Student: The target is a bacterial winged helix-turn-helix transcriptional regulator: MSTNIRKRPRPPADACGVPCFQIDLVRQLRAQLPSDEVLAEMRGTFAALADPARLKILYALRNGEELCVCDVAHVLGTSISTASHHLRKLRDLKILKYRNDGKMAYYALRSPLARRLVRQALESVQG

The starting minibinder, our first baseline, is: SEEIEKALKKIPYFTFHIPDVTAEIEEKLAALETAGDEEKAEIREDIRFLRQLLKNLEESVQEYVELVERLLQ

Predicted starting complex, target first:
């Protein structure tokens, strides 16, 4: 299926006698693109956040809850090691923080910004 | 008291997880027997983490038992 559905009419020709596209803007944007190395790092970050298990963790913590690794494993229905790997990944991405309470570490969303991100993503899907 | 009731709830909370952690350690130990070298390194790291978690759970149980004993004196 073609993706031409929201195309606006082309503007009329300007004083140069040929159709004028946004050629200067396009040249500027092309010159401003991040390097392939930067784009690969950005892709890796988004791919890490797109994981269904990690999204479940973010949802479970959305209201300021604090969960240990065992709690998270039960929420996900996974092994404790699997939950631990997900939690470490999210902490390394600076999305989660943890605190120690006695012998146990408890994880939470790192900031109000992280909570807003989770809520906005959910709202965009649910309407 | 509210302090004793809260502490008594912590004991089963931590105790509940011990069998799952123990079973996972045993599963990881068995998996070492058939794993390749690169897999073994990750499995050993998981076992180290799980053993520390088990120790932390057991010590948490003991600490709350001792707290309850103090509060009842």
């Amino acid at each position: 299926m073609s993706t031409n559905i929201r195309k606006r009419p082309r503007p009329p020709a300007d004083a140069c006698g040929v159709p004028c596209f946004q050629i200067d803007l396009v040249r500027q944007l092309r010159a401003q693109l991040p390097s392939d190395e930067v784009l690969a790092e950005m892709r890796g970050t988004f791919a890490a956040l797109a994981d269904p298990a990690r999204l479940k963790i973010l949802y479970a913590l959305r209201n300021g809850e604090e969960l240990c690794v065992c709690d998270v494993a039960h929420v996900l229905g996974t092994s404790i090691s699997t939950a631990s790997h997900h939690l470490r990944k999210l902490r390394d991405l600076k999305i989660l923080k943890y605190r120690n309470d006695g012998k146990m570490a408890y994880y939470a969303l790192r900031s109000p910004l992280a909570r807003r991100l989770v809520r906005q993503a959910l709202e965009s899907v649910q309407g | 008291s509210e302090e004793i009731e809260k502490a008594l709830k912590k004991i089963p909370y931590f105790t509940f997880h011990i069998p799952d952690v123990t079973a996972e350690i045993e599963e990881k130990l068995a998996a070492l027997e058939t794993a390749g070298d690169e897999e073994k390194a990750e499995i050993r790291e998981d076992i180290r983490f799980l053993r520390q978690l088990l120790k932390n759970l057991e010590e948490s149980v003991q600490e709350y038992v001792e707290l309850v004993e103090r509060l009842l004196q």

Where do they meet?

Tutor: Two binder helices cover the target's helical residues V69, C70, D71, H74, I80, S81, S84 and H85, its strand residues D101, M104 and Y106, and loop residues including S79 and K103. All structures here, and all gains, losses and ties, are computed rather than measured.

Student: Binder E24 hydrogen-bonds to target I80 and S81, D46 to target H85, and E63 grazes target K103. Is E24H+D46N+E63W a good idea for binding?

Tutor: A bad one: predicted binding drops sharply, and no reliable pose emerges. Disrupted hydrogen bonds could explain it, but the replacements can't be separated.

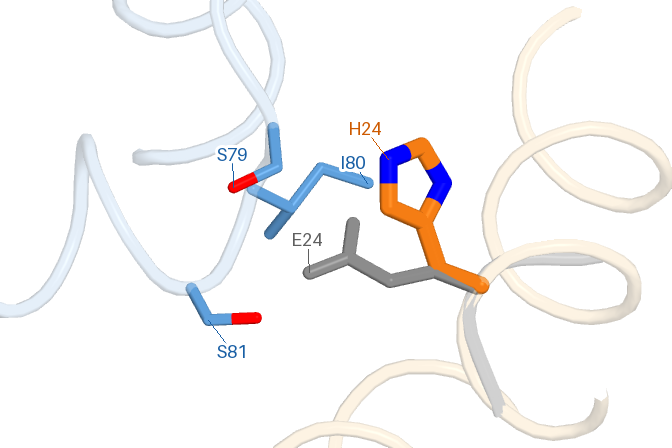
E24H laid onto the baseline pose near target S79, I80 and S81, with the old side chain gray, the new orange and target residues blue. In every panel, a dashed line is a polar contact in that particular model; a bond that most other predictions lack is treated as absent in the text.

Student: Binder E59 forms a salt bridge with target K103. Does E59Q reduce affinity?

Tutor: No, predicted affinity seems steady, so the baseline stays. Q59 still rests against that lysine, and binder D20 gains a hydrogen bond to target H74. The bridge looks dispensable.

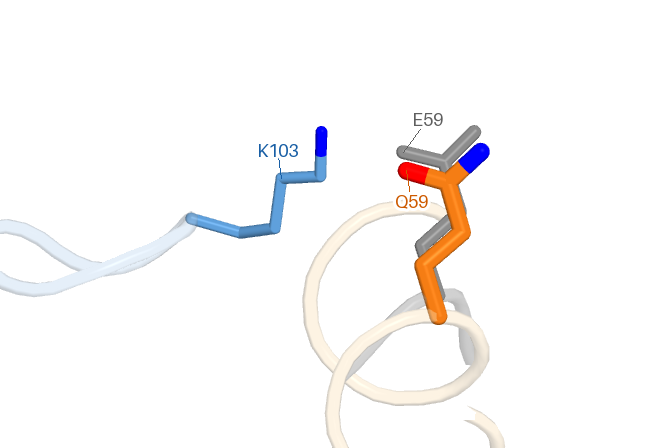
E59Q beside target K103.

Student: Binder H17 touches target C70, E24 target S79 through S81, and E59 target K103. With H17F+E24L+E59K, is binding tightened or loosened?

Tutor: Greatly loosened in the prediction, with no dependable pose. Leucine cannot make E24's side-chain hydrogen bonds, and K59 may repel target K103.

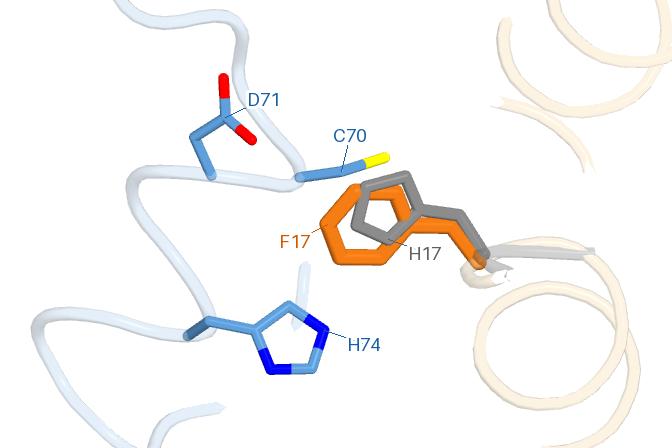
H17F laid onto the baseline pose near target C70, D71 and H74.

Student: Binder F14 lies against target M104, while S1 and P12 make no lasting contact. Tell me whether S1N+P12A+F14K affects binding.

Tutor: It seems to: modelled binding weakens. Binder K14 hydrogen-bonds to target Y106, and K28 to target S81, but packing against target M104 and H74 goes. That loss may outweigh the new bonds, though no replacement is isolated.

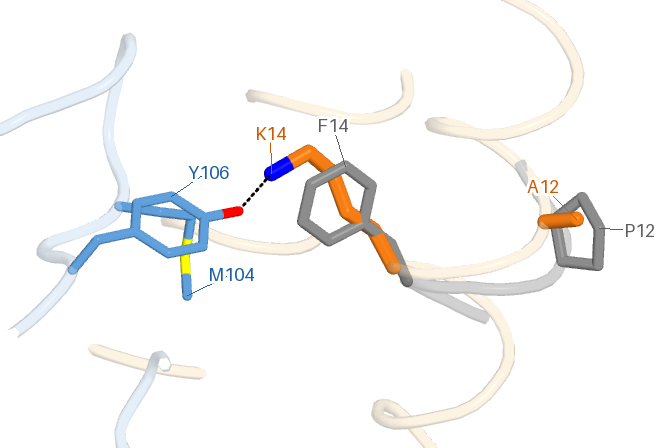
F14K and P12A with target M104 and Y106.

Student: Binder Y13, on the first helix, touches and hydrogen-bonds to target D71. Is Y13K a good idea or a bad one?

Tutor: Good: predicted affinity rises, and this becomes the baseline. K13 leans on target Y106, and both it and binder K10 form salt bridges with target D101. Positive charge probably suits this acidic spot, outweighing contacts lost at target H74 and K103.

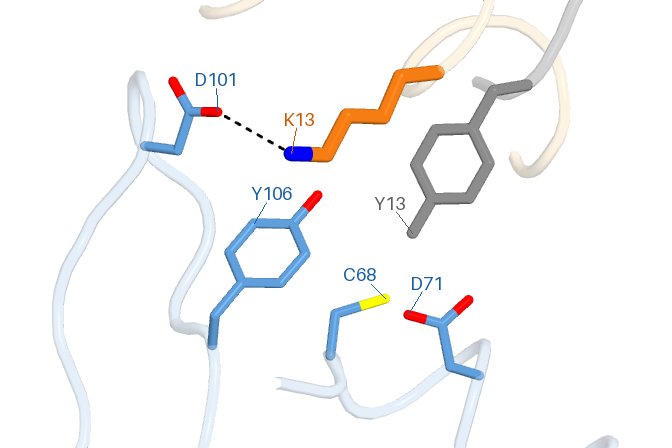
Y13K with target C68, D71, D101 and Y106.

Student: Binder F14 now touches target D101 and M104. Does F14Y lower affinity?

Tutor: No, computed affinity holds, and the baseline stands. Y14 keeps target M104 and hydrogen-bonds to target Y106, while nearby binder lysines trade salt bridges. Gains and losses may cancel.

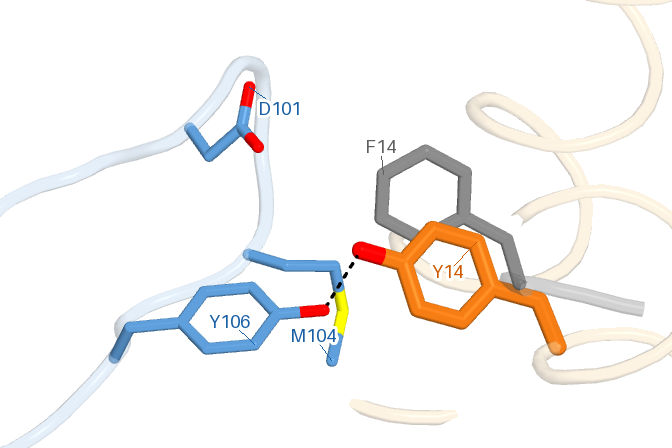
F14Y with target D101, M104 and Y106.

Student: Binder K6 has no stable target contact. Does K6R tighten or loosen binding?

Tutor: Seemingly neither, by prediction, so it isn't kept. Arginine finds no steady partner either, although binder F14 picks up target Y106.

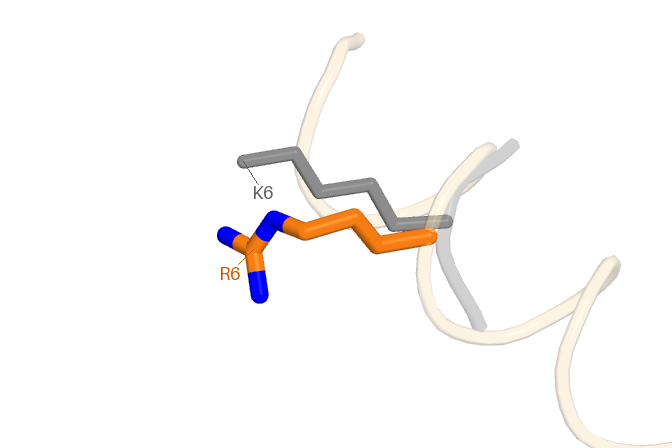
K6R, with no target residue close enough to draw.

Student: Binder K13 contacts target D101 and Y106, N56 target K103, and L57 target M104. Does K13H+N56L+L57W affect binding?

Tutor: It seems to: predicted binding weakens greatly, leaving the pose uncertain. Losing the lysine's charge or crowding the interface with tryptophan might contribute.

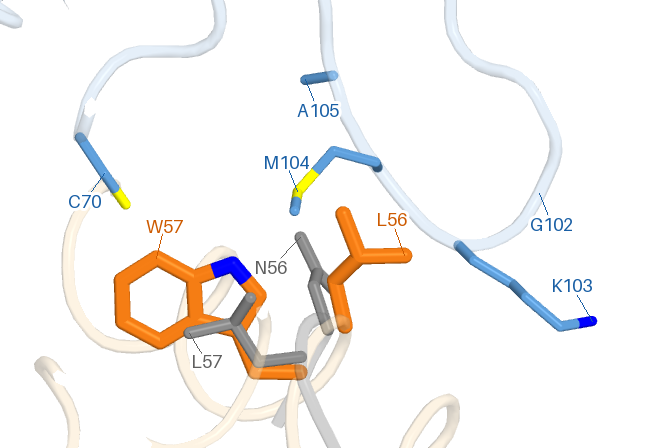
N56L and L57W with target C70, K103 and M104.

Student: Binder I4 makes no lasting target contact. Is I4L a good idea?

Tutor: Neither good nor bad: expected binding holds steady, and I4 stays. Leucine doesn't engage the target either, which probably explains it.

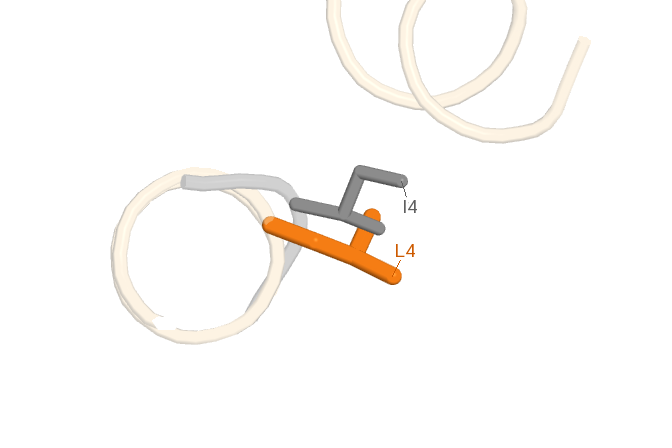
I4L, with no target residue near enough to show.

Student: Binder K13 pairs with target D101, F49 covers target V69 and S84, and L57 meets target M104. Does K13E+F49L+L57G reduce affinity?

Tutor: Yes, predicted affinity falls steeply. The new residues only graze target Y106, R88 and M104, respectively. Charge reversal and lost hydrophobic bulk are both plausible causes.

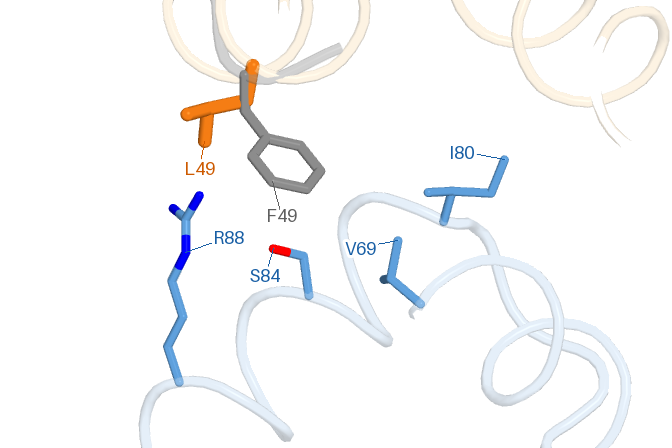
F49L with target V69, I80, S84 and R88.

Student: Binder D46 contacts target S81 and H85, L50 sits against target I80, and E59 now just brushes target K103. With D46R+L50V+E59Q, is binding tighter or looser?

Tutor: Much looser, as modelled, with no trustworthy pose. E59Q alone looks neutral in the starting design, so suspicion falls on the long, positive arginine, the shorter valine, or both.

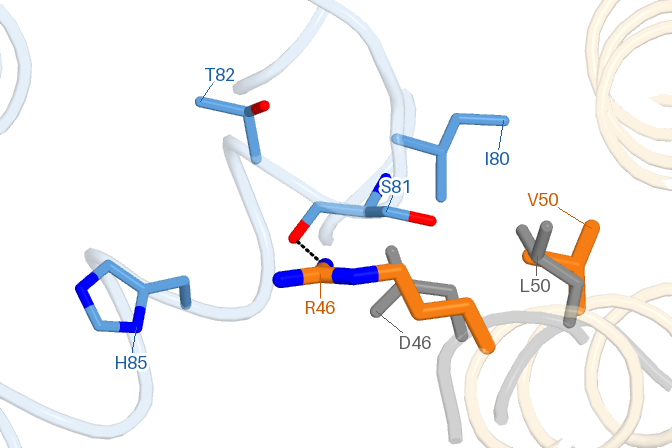
D46R and L50V with target I80, S81, T82 and H85.

Student: Binder F14 and L57 both touch target M104, and E59 skims target K103. Tell me whether F14H+L57P+E59H matters.

Tutor: It seems to: computed binding is far weaker, and the pose is unresolved. Proline may distort the second helix, and histidine offers the target methionine a more polar neighbor.

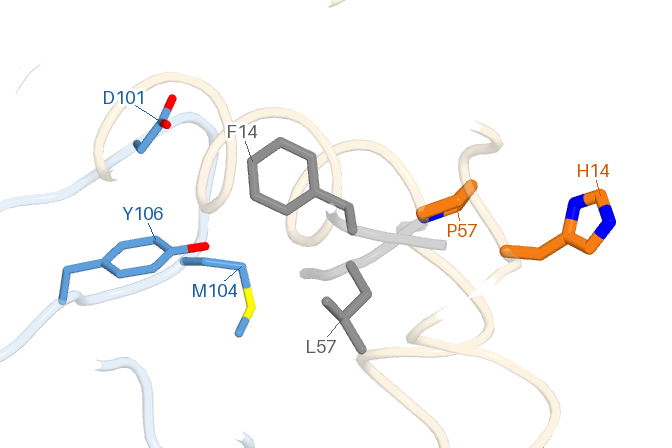
F14H and L57P laid onto the baseline pose near target D101, M104 and Y106.

Student: Binder E24 hydrogen-bonds to target I80 and S81, N56 touches target K103, and S60 bonds to that lysine's backbone. Is E24F+N56M+S60H a good idea?

Tutor: No, predicted binding drops heavily, without a credible pose. Every variant replacing E24 so far fares this way, hinting that its hydrogen bonds matter, though it never changes alone.

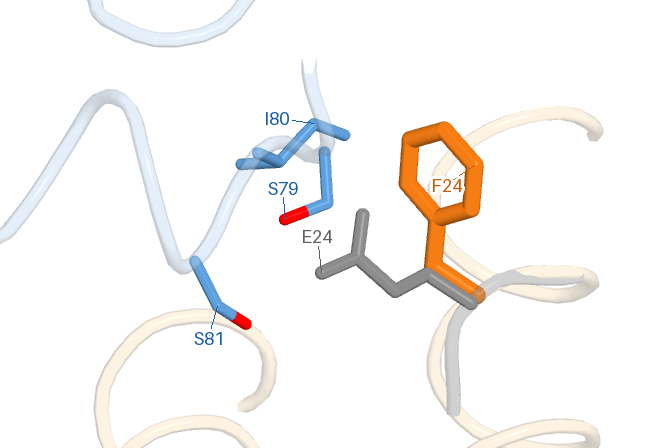
E24F laid onto the baseline pose near target S79, I80 and S81.

Student: Binder K28 and E59 lightly touch target S81 and K103, respectively, and L57 rests on target M104. Does K28R+L57S+E59Y cost affinity?

Tutor: Yes, predicted affinity decreases greatly. With no reliable pose, contacts can't explain why, but small, polar serine is probably a poor substitute for leucine.

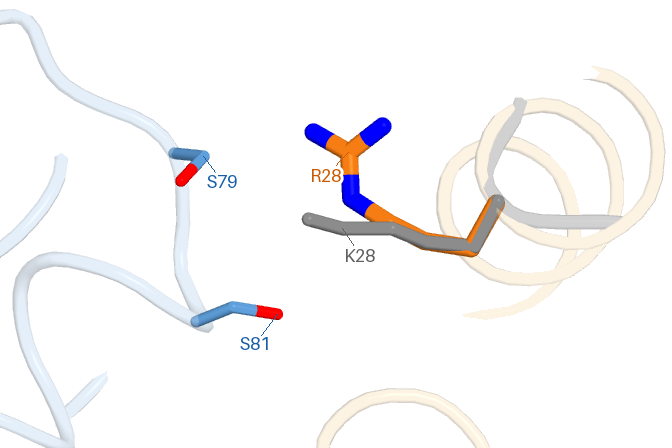
K28R laid onto the baseline pose near target S79 and S81.

Student: Binder K6 lacks a steady partner, F14 touches target D101 and M104, and H17 target C68 and C70. Does K6R+F14Y+H17Y tighten or loosen binding?

Tutor: It tightens predicted binding, and all three replacements join the baseline. Y17 lies against target C70 and D71, hydrogen-bonding to the latter. Y14 keeps target M104 and, like binder K10 and K13, hydrogen-bonds to target Y106. K13 moves its salt bridge to target D71, while R6 only brushes target D101. Since K6R and F14Y each look neutral alone, Y17's reach to the aspartate is the likeliest cause, though the replacements may cooperate.

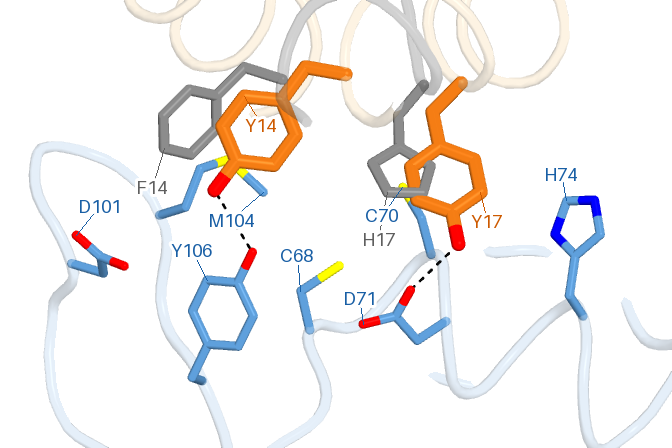
H17Y and F14Y with target C70, D71, M104 and Y106.

Student: Binder E63 now forms a salt bridge with target K103. Does E63D affect binding?

Tutor: It doesn't appear to in the prediction, so E63 stays. The shorter aspartate keeps the bridge, suggesting that either acid serves.

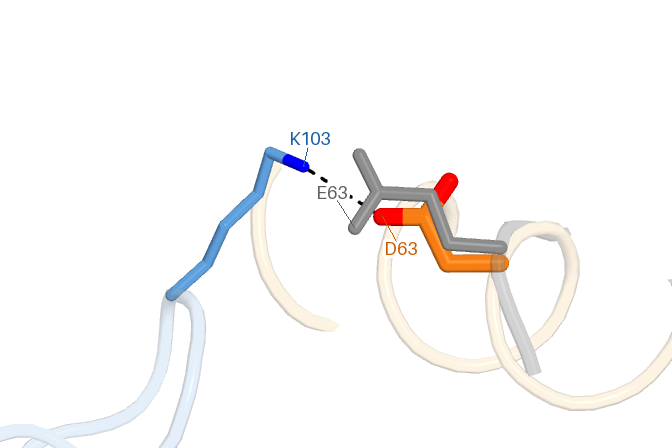
E63D beside target K103.

Student: Which design comes out best?

Tutor: The one carrying K6R+Y13K+F14Y+H17Y: SEEIERALKKIPKYTFYIPDVTAEIEEKLAALETAGDEEKAEIREDIRFLRQLLKNLEESVQEYVELVERLLQ

It is predicted to bind far better than the start, with a confidently modelled interface.

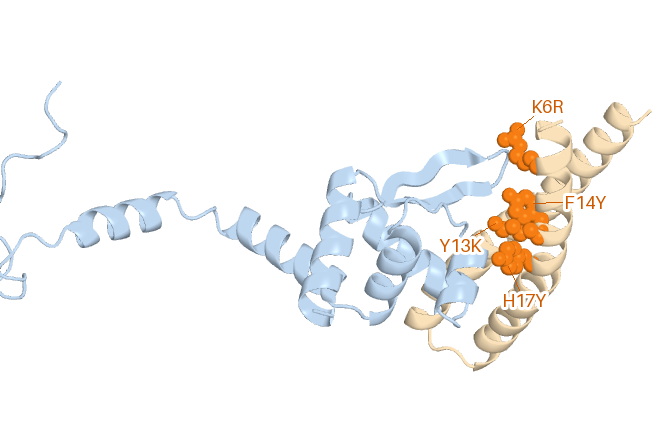
The final complex, with the target pale blue, the binder pale orange and side chains that differ from the start as orange spheres.

Student: What does this target want from a binder?

Tutor: On the first helix, the predictions favor lysines at 10 and 13 near target D101 and D71, phenylalanine or tyrosine at 14 against target M104, and probably tyrosine at 17 over target C70 and D71. They also favor keeping E24, whose carboxylate accepts hydrogen bonds from the backbone of target I80 and S81.

On the second helix, they favor hydrophobic F49, L50, L53 and L57 across target V69, I80 and M104, with D46 beside target H85. Support for these, as for K10 and E24, comes only from contacts or combined replacements. Positions 4, 6, 59 and 63 tolerate conservative changes.

The predictions argue against removing E24's carboxylate, reversing the charge at 13 or 46, putting lysine at 14, or placing a tiny, oversized or helix-breaking residue at 57, though each of those changes comes with others that may share the blame.